# Tuning a nanobody against a Paenibacillus SseB domain protein

The target is an SseB protein N-terminal domain-containing protein from Paenibacillus, possibly a single domain of the full protein. Its binding site spans a helix, strands and neighbouring loops.

Target sequence: MDFNILVEKANQQHTDEAFVQLVSEVQRLEEMFLLMSPGNKEVPFFGEEDNKNWMYVYTSYPQLEANAPLIFQESVQLHYVKIPTHELLPWLVQHQDHGIFGIRINEGPFGFWISLTDLRNLISETSERVEQLTTTPDKEQ

Starting nanobody: QLQLVESGGGLVQAGGSMRLSCAASRNIEYYSMGWHRQAPGKQRELVAKILNRVPNYADSVKGRFTISRDNTKNTVYLQMNSLKVEDTAVYYCAAFDLMTFKTYWGQGTQVTVSS

The two are predicted to dock like this:
């Protein structure tokens, strides 16, 4: 899936539905790449943009390789973690009230972003429907 | 294991100023650092937090308090101006690990604002 083409189409349409479709294609990925801090590979990279803190993820290794160097003012050794998408997205959402505003996806000329509030809503809508259909009561604890 | 030690508390008259410090036992660059407070008989509440250079404040202290950090000294500060009697509390330094979601707490420092 070429996300640069998807982003170009979403930008031409300028609708909430086009953006939701773009994010749904992200949710269909088996795995994504989380950018780690250049100075400490055990810690995610937290970038500043528009007086907000962001985490950075990539839809493929080619996207990371092409775009992640553009974030830094100087040449650095890149660190990343490859994580199943269904584990990564909920984990990112958990940062919502801890100083992280959102995530930047493929940050660069064809990058896009979503707030953690909006990401939570999109993930919760899907998880809520599945939970209602399966009805598994694990709340006796 | 991250350890946090607060200092700078004490007695101050209303309208006065005070600066709290929190010394960390290791590098704090990668933590969301914050100050919380707990007044007698009340729940502990967030006062201010900072990640990178982006601060956030509780509405009750906006414009009066300033959080800052000096990563070279592993120290976080809370500058408190225009102090009010309702600012009286034990102030706790906190460090939040964004990877594990674990919070590390200091033992607290008392701030008492007299009228």

Numbering is sequential along each chain, with no antibody scheme. The binder's CDR1 loop meets target N40 and V43, CDR2 lies against the strands around target E48 and N53, and CDR3 covers target F46, W91, H95 and H98.

All structures and binding outcomes here are computed, not measured. Each trial mutates the parent sequence, meaning the best binder design so far, and is compared with it.

## Trial 1

We begin with N to R at position 52 and F to P at position 101. N52 hydrogen-bonds to target N53 and the F46 backbone, while F101 rests on target W91, Q94 and H95. Does the binder become less sticky?

Result: Yes, far less sticky, by prediction. No reliable complex emerges. Arginine may crowd a small polar site, or proline may distort CDR3.

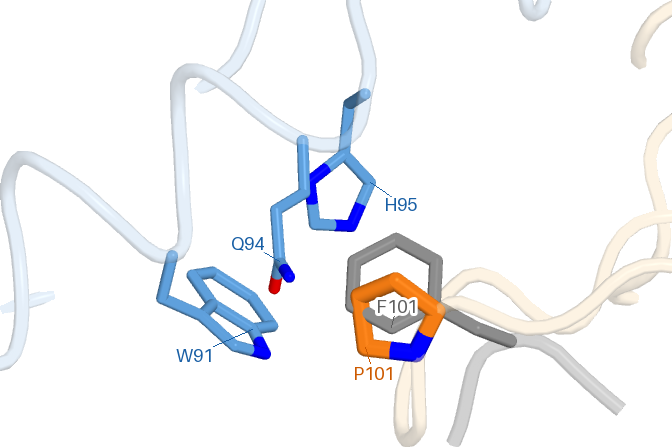
F to P at position 101 beside target W91, Q94 and H95, with the old side chain gray, the new orange and the target blue. Only one of the repeated predictions is pictured each time, with dashes for its possible hydrogen bonds; the text counts only contacts that most of the models share.

## Trial 2

Binder F96 leans on target H98. Does F to Y at position 96 gain or lose affinity?

Result: It gains predicted affinity and is carried forward. Y96 still meets H98, while hydrogen bonds appear between binder S32 and the target H98 backbone, and between the binder M99 backbone and target W91. The benefit may therefore be indirect.

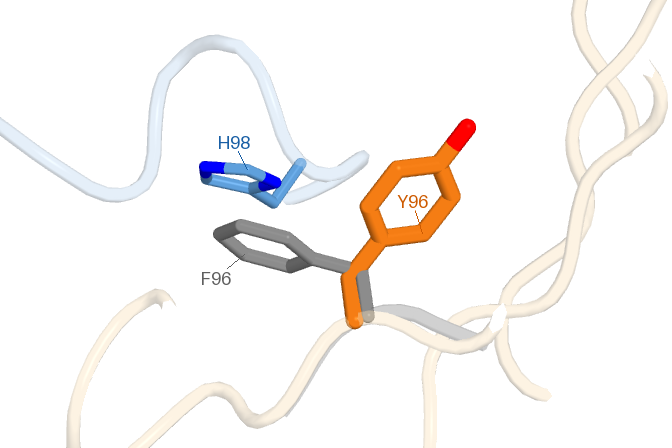
F to Y at position 96 beside target H98.

## Trial 3

S32 bonds to the target H98 backbone, and R53 forms a salt bridge with target E48. Do S to D at position 32 and R to T at position 53 make a weaker binder?

Result: Not weaker, just about equivalent in prediction, so the parent sequence stays. D32 touches target H98, T53 hydrogen-bonds to target E48, and binder L51 reaches target G99. The salt bridge seems replaceable.

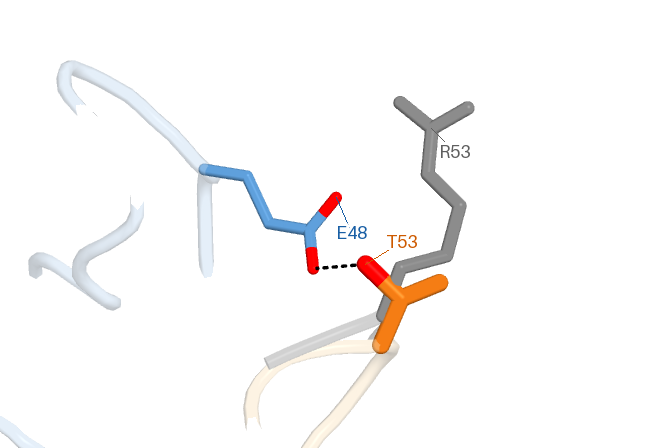
R to T at position 53 beside target E48.

## Trial 4

Y30 lies against target N40 and V43. With Y to D at position 30, is the binder less sticky?

Result: Yes, predicted stickiness falls sharply. D30 hydrogen-bonds to N40 and still touches V43, but a small charged group probably cannot cover this loop as a ring does.

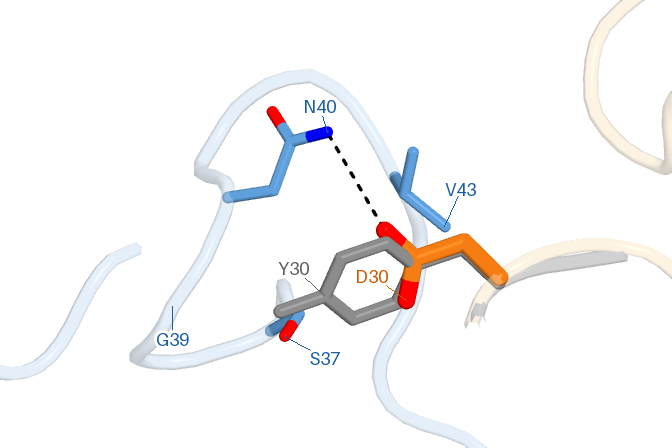
Y to D at position 30 near target S37, G39, N40 and V43.

## Trial 5

Next come Y to R at position 30 and K to H at position 49. Y30 covers target N40 and V43, and K49 hydrogen-bonds to the target D97 backbone. Does affinity rise or fall?

Result: It is expected to fall steeply. R30 keeps only V43, and H49 just grazes target H98 and G99, perhaps too short to reach D97. Binder Y96 gains a hydrogen bond to target H98, but binder M99 and F101 lose contacts.

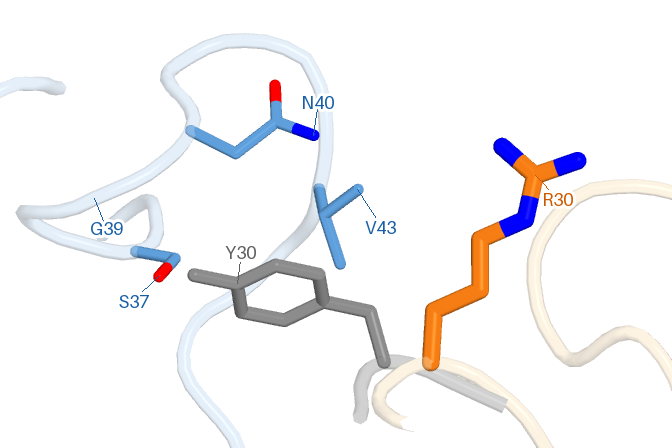
Y to R at position 30 near target S37, G39, N40 and V43.

## Trial 6

R53 pairs with target E48, while L98 nestles among target F46, H95 and H98. Do R to D at position 53 and L to N at position 98 weaken binding?

Result: Yes, modelled binding is far weaker. The nanobody finds no dependable placement. Aspartate may repel E48, and asparagine may be too polar for the aromatic patch.

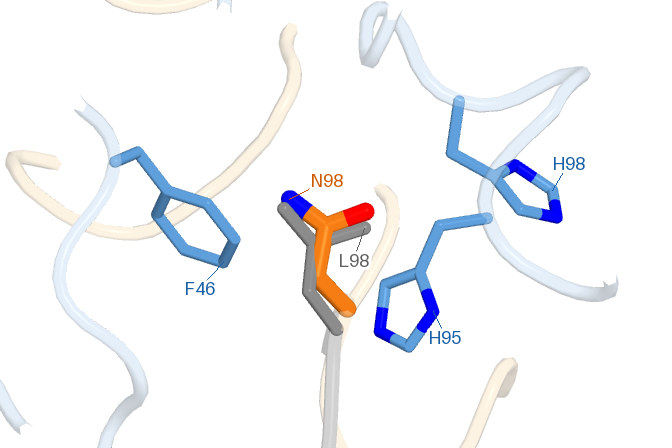
L to N at position 98 among target F46, H95 and H98.

## Trial 7

Binder Y96 and L98 both touch target H98, and the leucine also meets target F46 and H95. Do Y to R at position 96 and L to V at position 98 reduce stickiness?

Result: Yes, the predicted drop is large. The binding geometry becomes uncertain. Removing a ring and shortening the leucine could each loosen CDR3's fit.

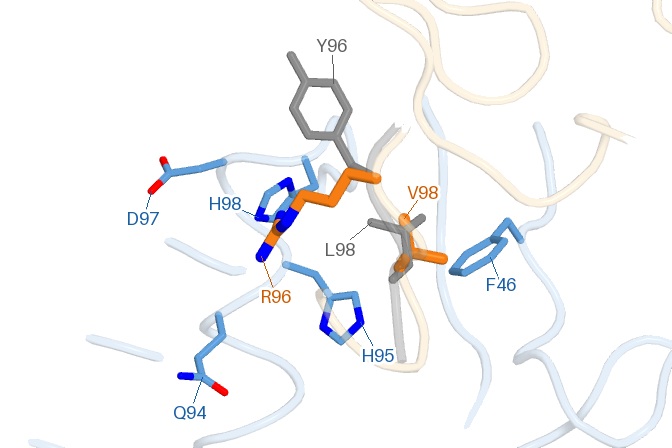
L to V at position 98 and Y to R at position 96, laid onto the earlier design's pose, with target F46, Q94, H95, D97 and H98.

## Trial 8

Y30 sits on target N40 and V43, and K49 bonds to target D97. Do Y to M at position 30 and K to N at position 49 gain or lose affinity?

Result: They are predicted to lose a great deal. No convincing complex forms, possibly because methionine lacks the ring's flat face and asparagine lacks lysine's reach.

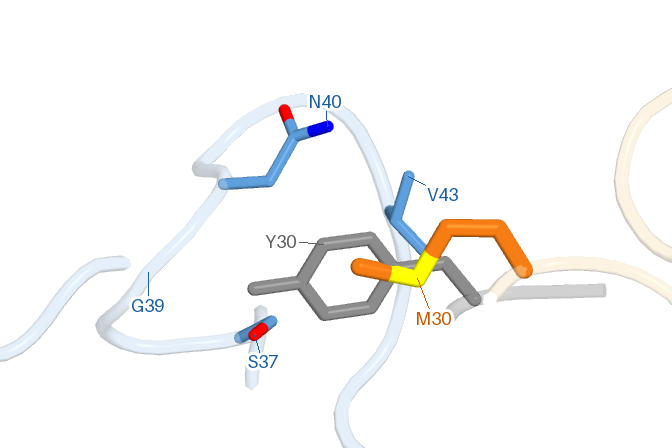
Y to M at position 30 near target S37, G39, N40 and V43.

## Trial 9

Now take Y to K at position 30 and F to W at position 101. Y30 contacts target N40 and V43, and F101 contacts target W91, Q94, H95 and H98. Is this a weaker binder?

Result: Yes, much weaker as computed. Its position is unresolved, so the lost tyrosine and the bulkier tryptophan both remain suspects.

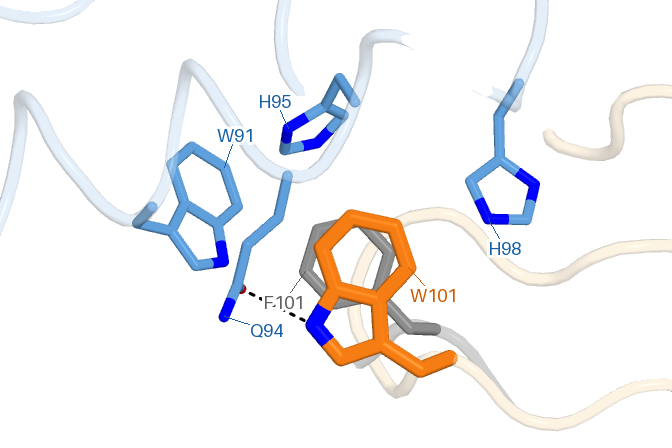
F to W at position 101 beside target W91, Q94, H95 and H98.

## Trial 10

N52 bonds to target F46 and N53, while V54 tucks against target E48, N51, K52 and N53. With N to R at position 52 and V to G at position 54, is the binder less sticky?

Result: Yes, it is expected to be far less sticky. As in trial 1, a design carrying R52 cannot be placed reliably, though losing valine's packing may also hurt.

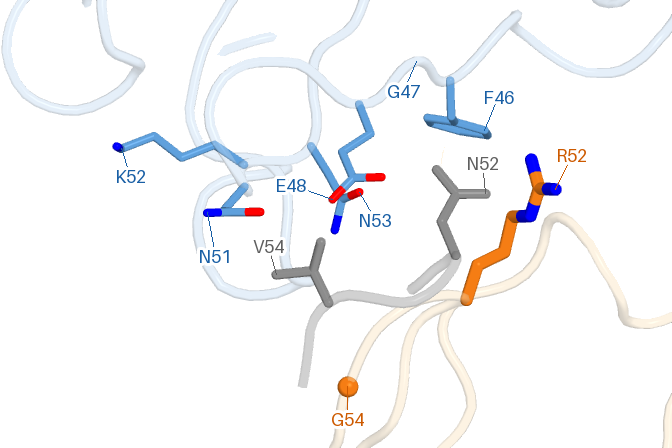
N to R at position 52 and V to G at position 54, with target F46, G47, E48, N51, K52 and N53.

## Trial 11

V54 rests on the target's strands near E48, and L98 on target F46, H95 and H98. Which way does affinity move with V to D at position 54 and L to W at position 98?

Result: Predicted affinity plunges. There is no trustworthy structure, but repulsion from E48 and crowding by tryptophan are plausible causes.

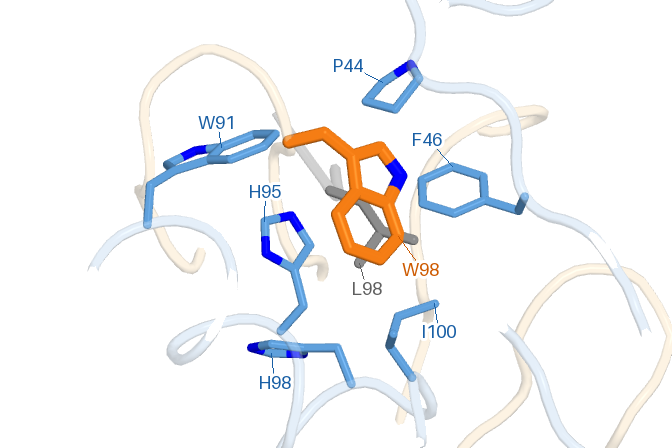
L to W at position 98 among target P44, F46, W91, H95, H98 and I100.

## Trial 12

L98 touches target F46, H95 and H98, and its backbone bonds to H95. Does L to N at position 98 alone weaken the binder?

Result: Yes, it is predicted to be weaker. N98 keeps the F46 and H95 contacts but leaves H98, and binder M99 loses its bond to target W91. These target rings seem to prefer a leucine-sized hydrophobic partner.

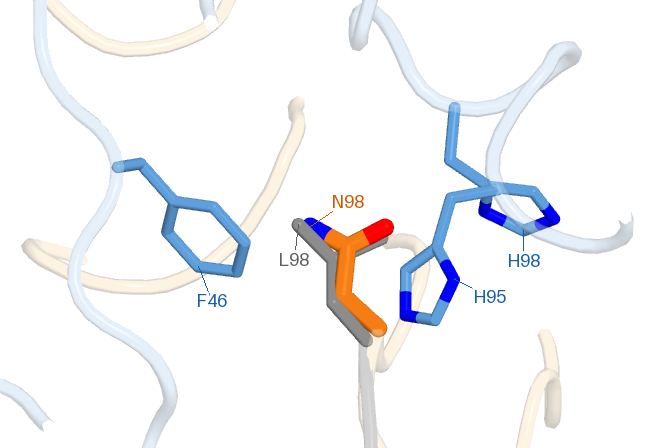
L to N at position 98 beside target F46, H95 and H98.

## Trial 13

Y96 meets target H98, and M99 lies across target P44 and W91. Do Y to N at position 96 and M to Y at position 99 make the binder less sticky?

Result: Yes, less sticky as modelled. Both new residues keep the old partners, so the contacts do not explain the loss.

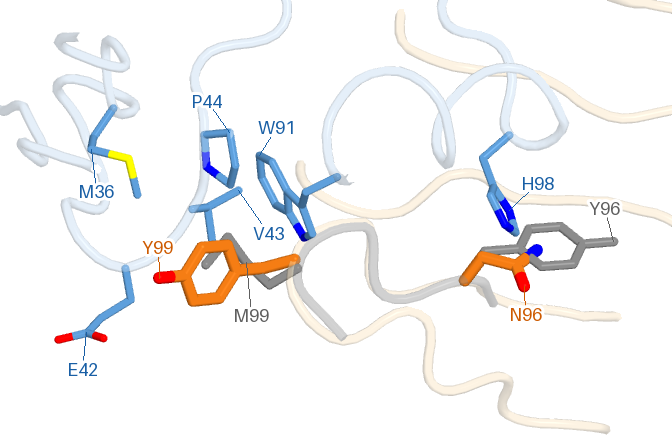
M to Y at position 99 and Y to N at position 96, with target M36, E42, V43, P44, W91 and H98.

## Trial 14

S32 bonds to the target H98 backbone, and F101 covers target W91, Q94, H95 and H98. Do S to D at position 32 and F to L at position 101 gain or lose affinity?

Result: They gain predicted affinity, and both join the parent sequence. D32 touches H98 and hydrogen-bonds to the target G99 backbone, while L101 keeps W91, Q94 and H95. Binder Y30 and L51 now reach target F46, although binder N52 loses its bond there. D32 brings no net gain in trial 3, so the smaller leucine may help the binder settle, but neither mutation is tested alone.

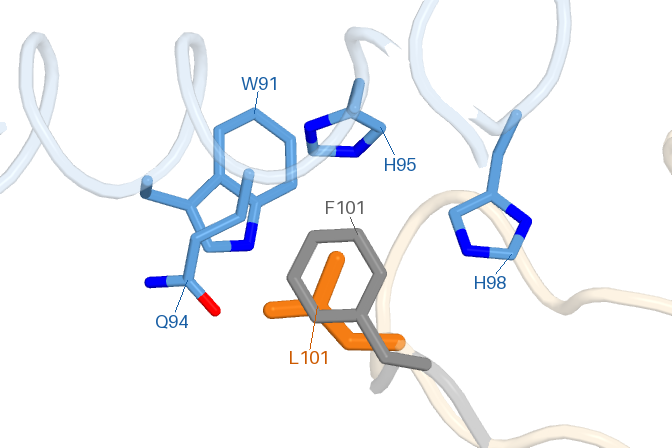
F to L at position 101 beside target W91, Q94, H95 and H98.

## Trial 15

R53 holds its salt bridge to target E48, and Y96 leans on target H98. Do R to T at position 53 and Y to F at position 96 make a weaker binder?

Result: Not weaker; stronger, in fact, by prediction, and both are carried forward. T53 hydrogen-bonds to E48 through side chain and backbone, perhaps fitting the strand more closely. F96 retains H98, suggesting the hydroxyl is dispensable in this background.

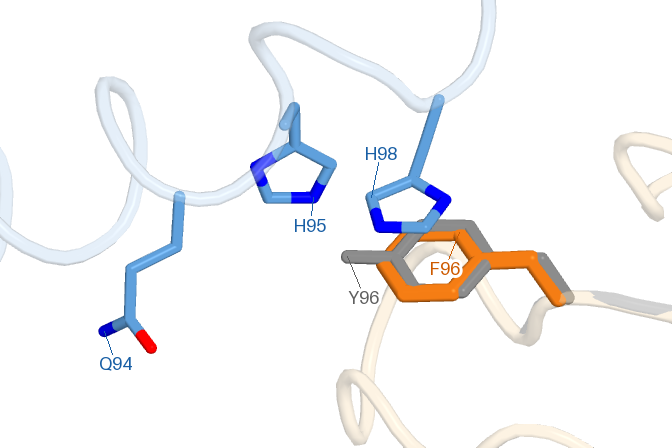
Y to F at position 96 near target Q94, H95 and H98.

## Trial 16

F96 contacts target H98, and L101 contacts target W91, Q94 and H95. With F to Q at position 96 and L to W at position 101, does stickiness drop?

Result: Yes, computed stickiness drops greatly. Q96 hydrogen-bonds to H98 and W101 to Q94, yet W101 leaves W91 and binder D32 loses its bond to target G99. The new bonds apparently cannot offset the disturbed fit.

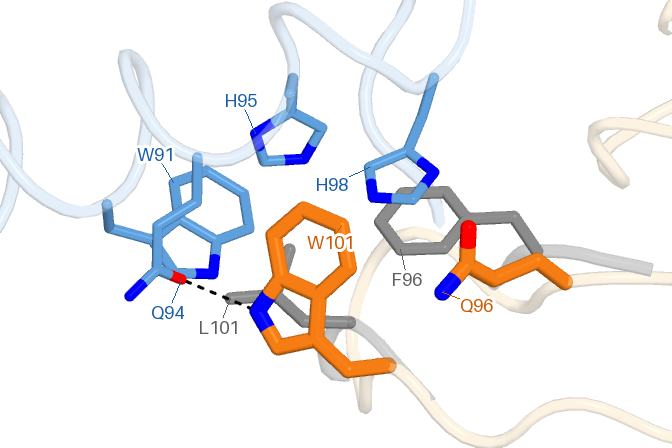
L to W at position 101 and F to Q at position 96, with target W91, Q94, H95 and H98.

## Trial 17

D32 and F96 both touch target H98, and D32 bonds to target G99. Do D to E at position 32 and F to Y at position 96 raise or lower affinity?

Result: Likely neither; predicted affinity holds, and the parent sequence stays. The contacts persist, and E32 adds a hydrogen bond to H98. Lost packing by binder Y30 and V54 may cancel any benefit.

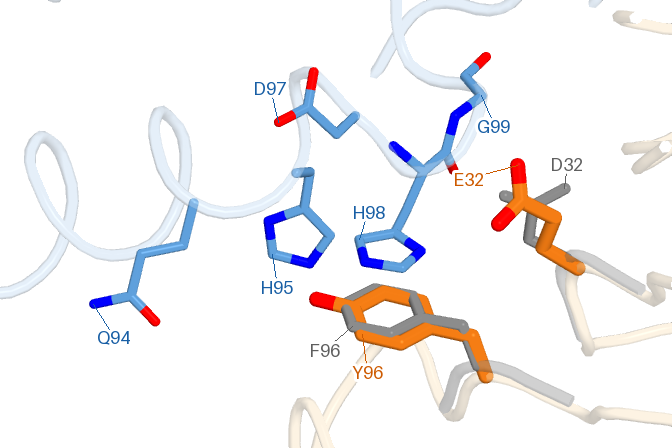
D to E at position 32 and F to Y at position 96, with target Q94, H95, D97, H98 and G99.

## Trial 18

D32 meets target H98 and G99, whereas binder T103 has no consistent target partner. Do D to V at position 32 and T to M at position 103 weaken binding?

Result: No, predicted binding is about equivalent, and neither is kept. V32 touches H98 without bonding to G99, and M103 only brushes H98. The G99 bond appears optional.

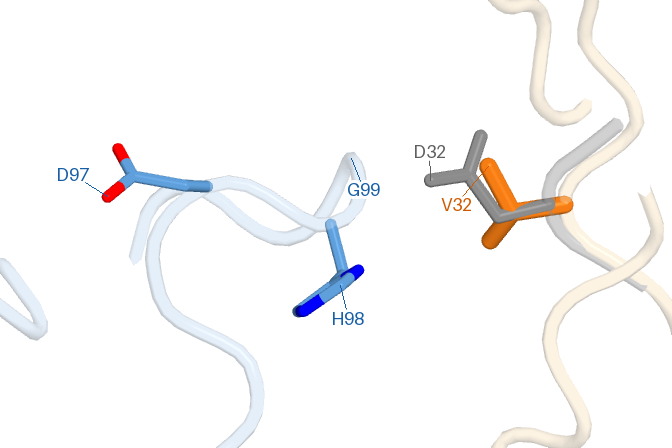
D to V at position 32 near target D97, H98 and G99.

## The overall best design

The design from trial 15 comes out on top: QLQLVESGGGLVQAGGSMRLSCAASRNIEYYDMGWHRQAPGKQRELVAKILNTVPNYADSVKGRFTISRDNTKNTVYLQMNSLKVEDTAVYYCAAFDLMTLKTYWGQGTQVTVSS

It differs from the start by S to D at position 32, R to T at position 53 and F to L at position 101. Its predicted binding is far better, and its interface is modelled with confidence.

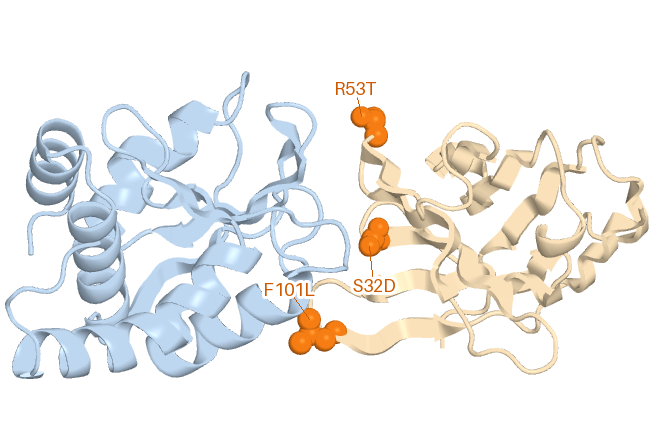
The final complex, with the target pale blue, the binder pale orange and side chains that differ from the start as orange spheres.

## What this target wants from a binder

The predictions favor a hydrophobic CDR3 against the target's rings: phenylalanine or tyrosine at position 96 for target H98, L98 for target F46 and H95, M99 for target P44 and W91, and L101 along the helix. In CDR1 they favor Y30 over target N40, V43 and F46, while position 32 is tolerant.

In CDR2 they favor hydrogen bonds from K49 to the target D97 backbone, N52 to target N53 and T53 to target E48, with binder L51 and V54 supplying nonpolar packing.

The clearest things to avoid are aspartate at binder position 30 and asparagine at 98, each unfavorable alone. Replacing binder K49 or V54, or introducing arginine at 52, a nonaromatic residue at 96, or proline or tryptophan at 101, also fares poorly in the predictions, though that evidence comes only from paired mutations.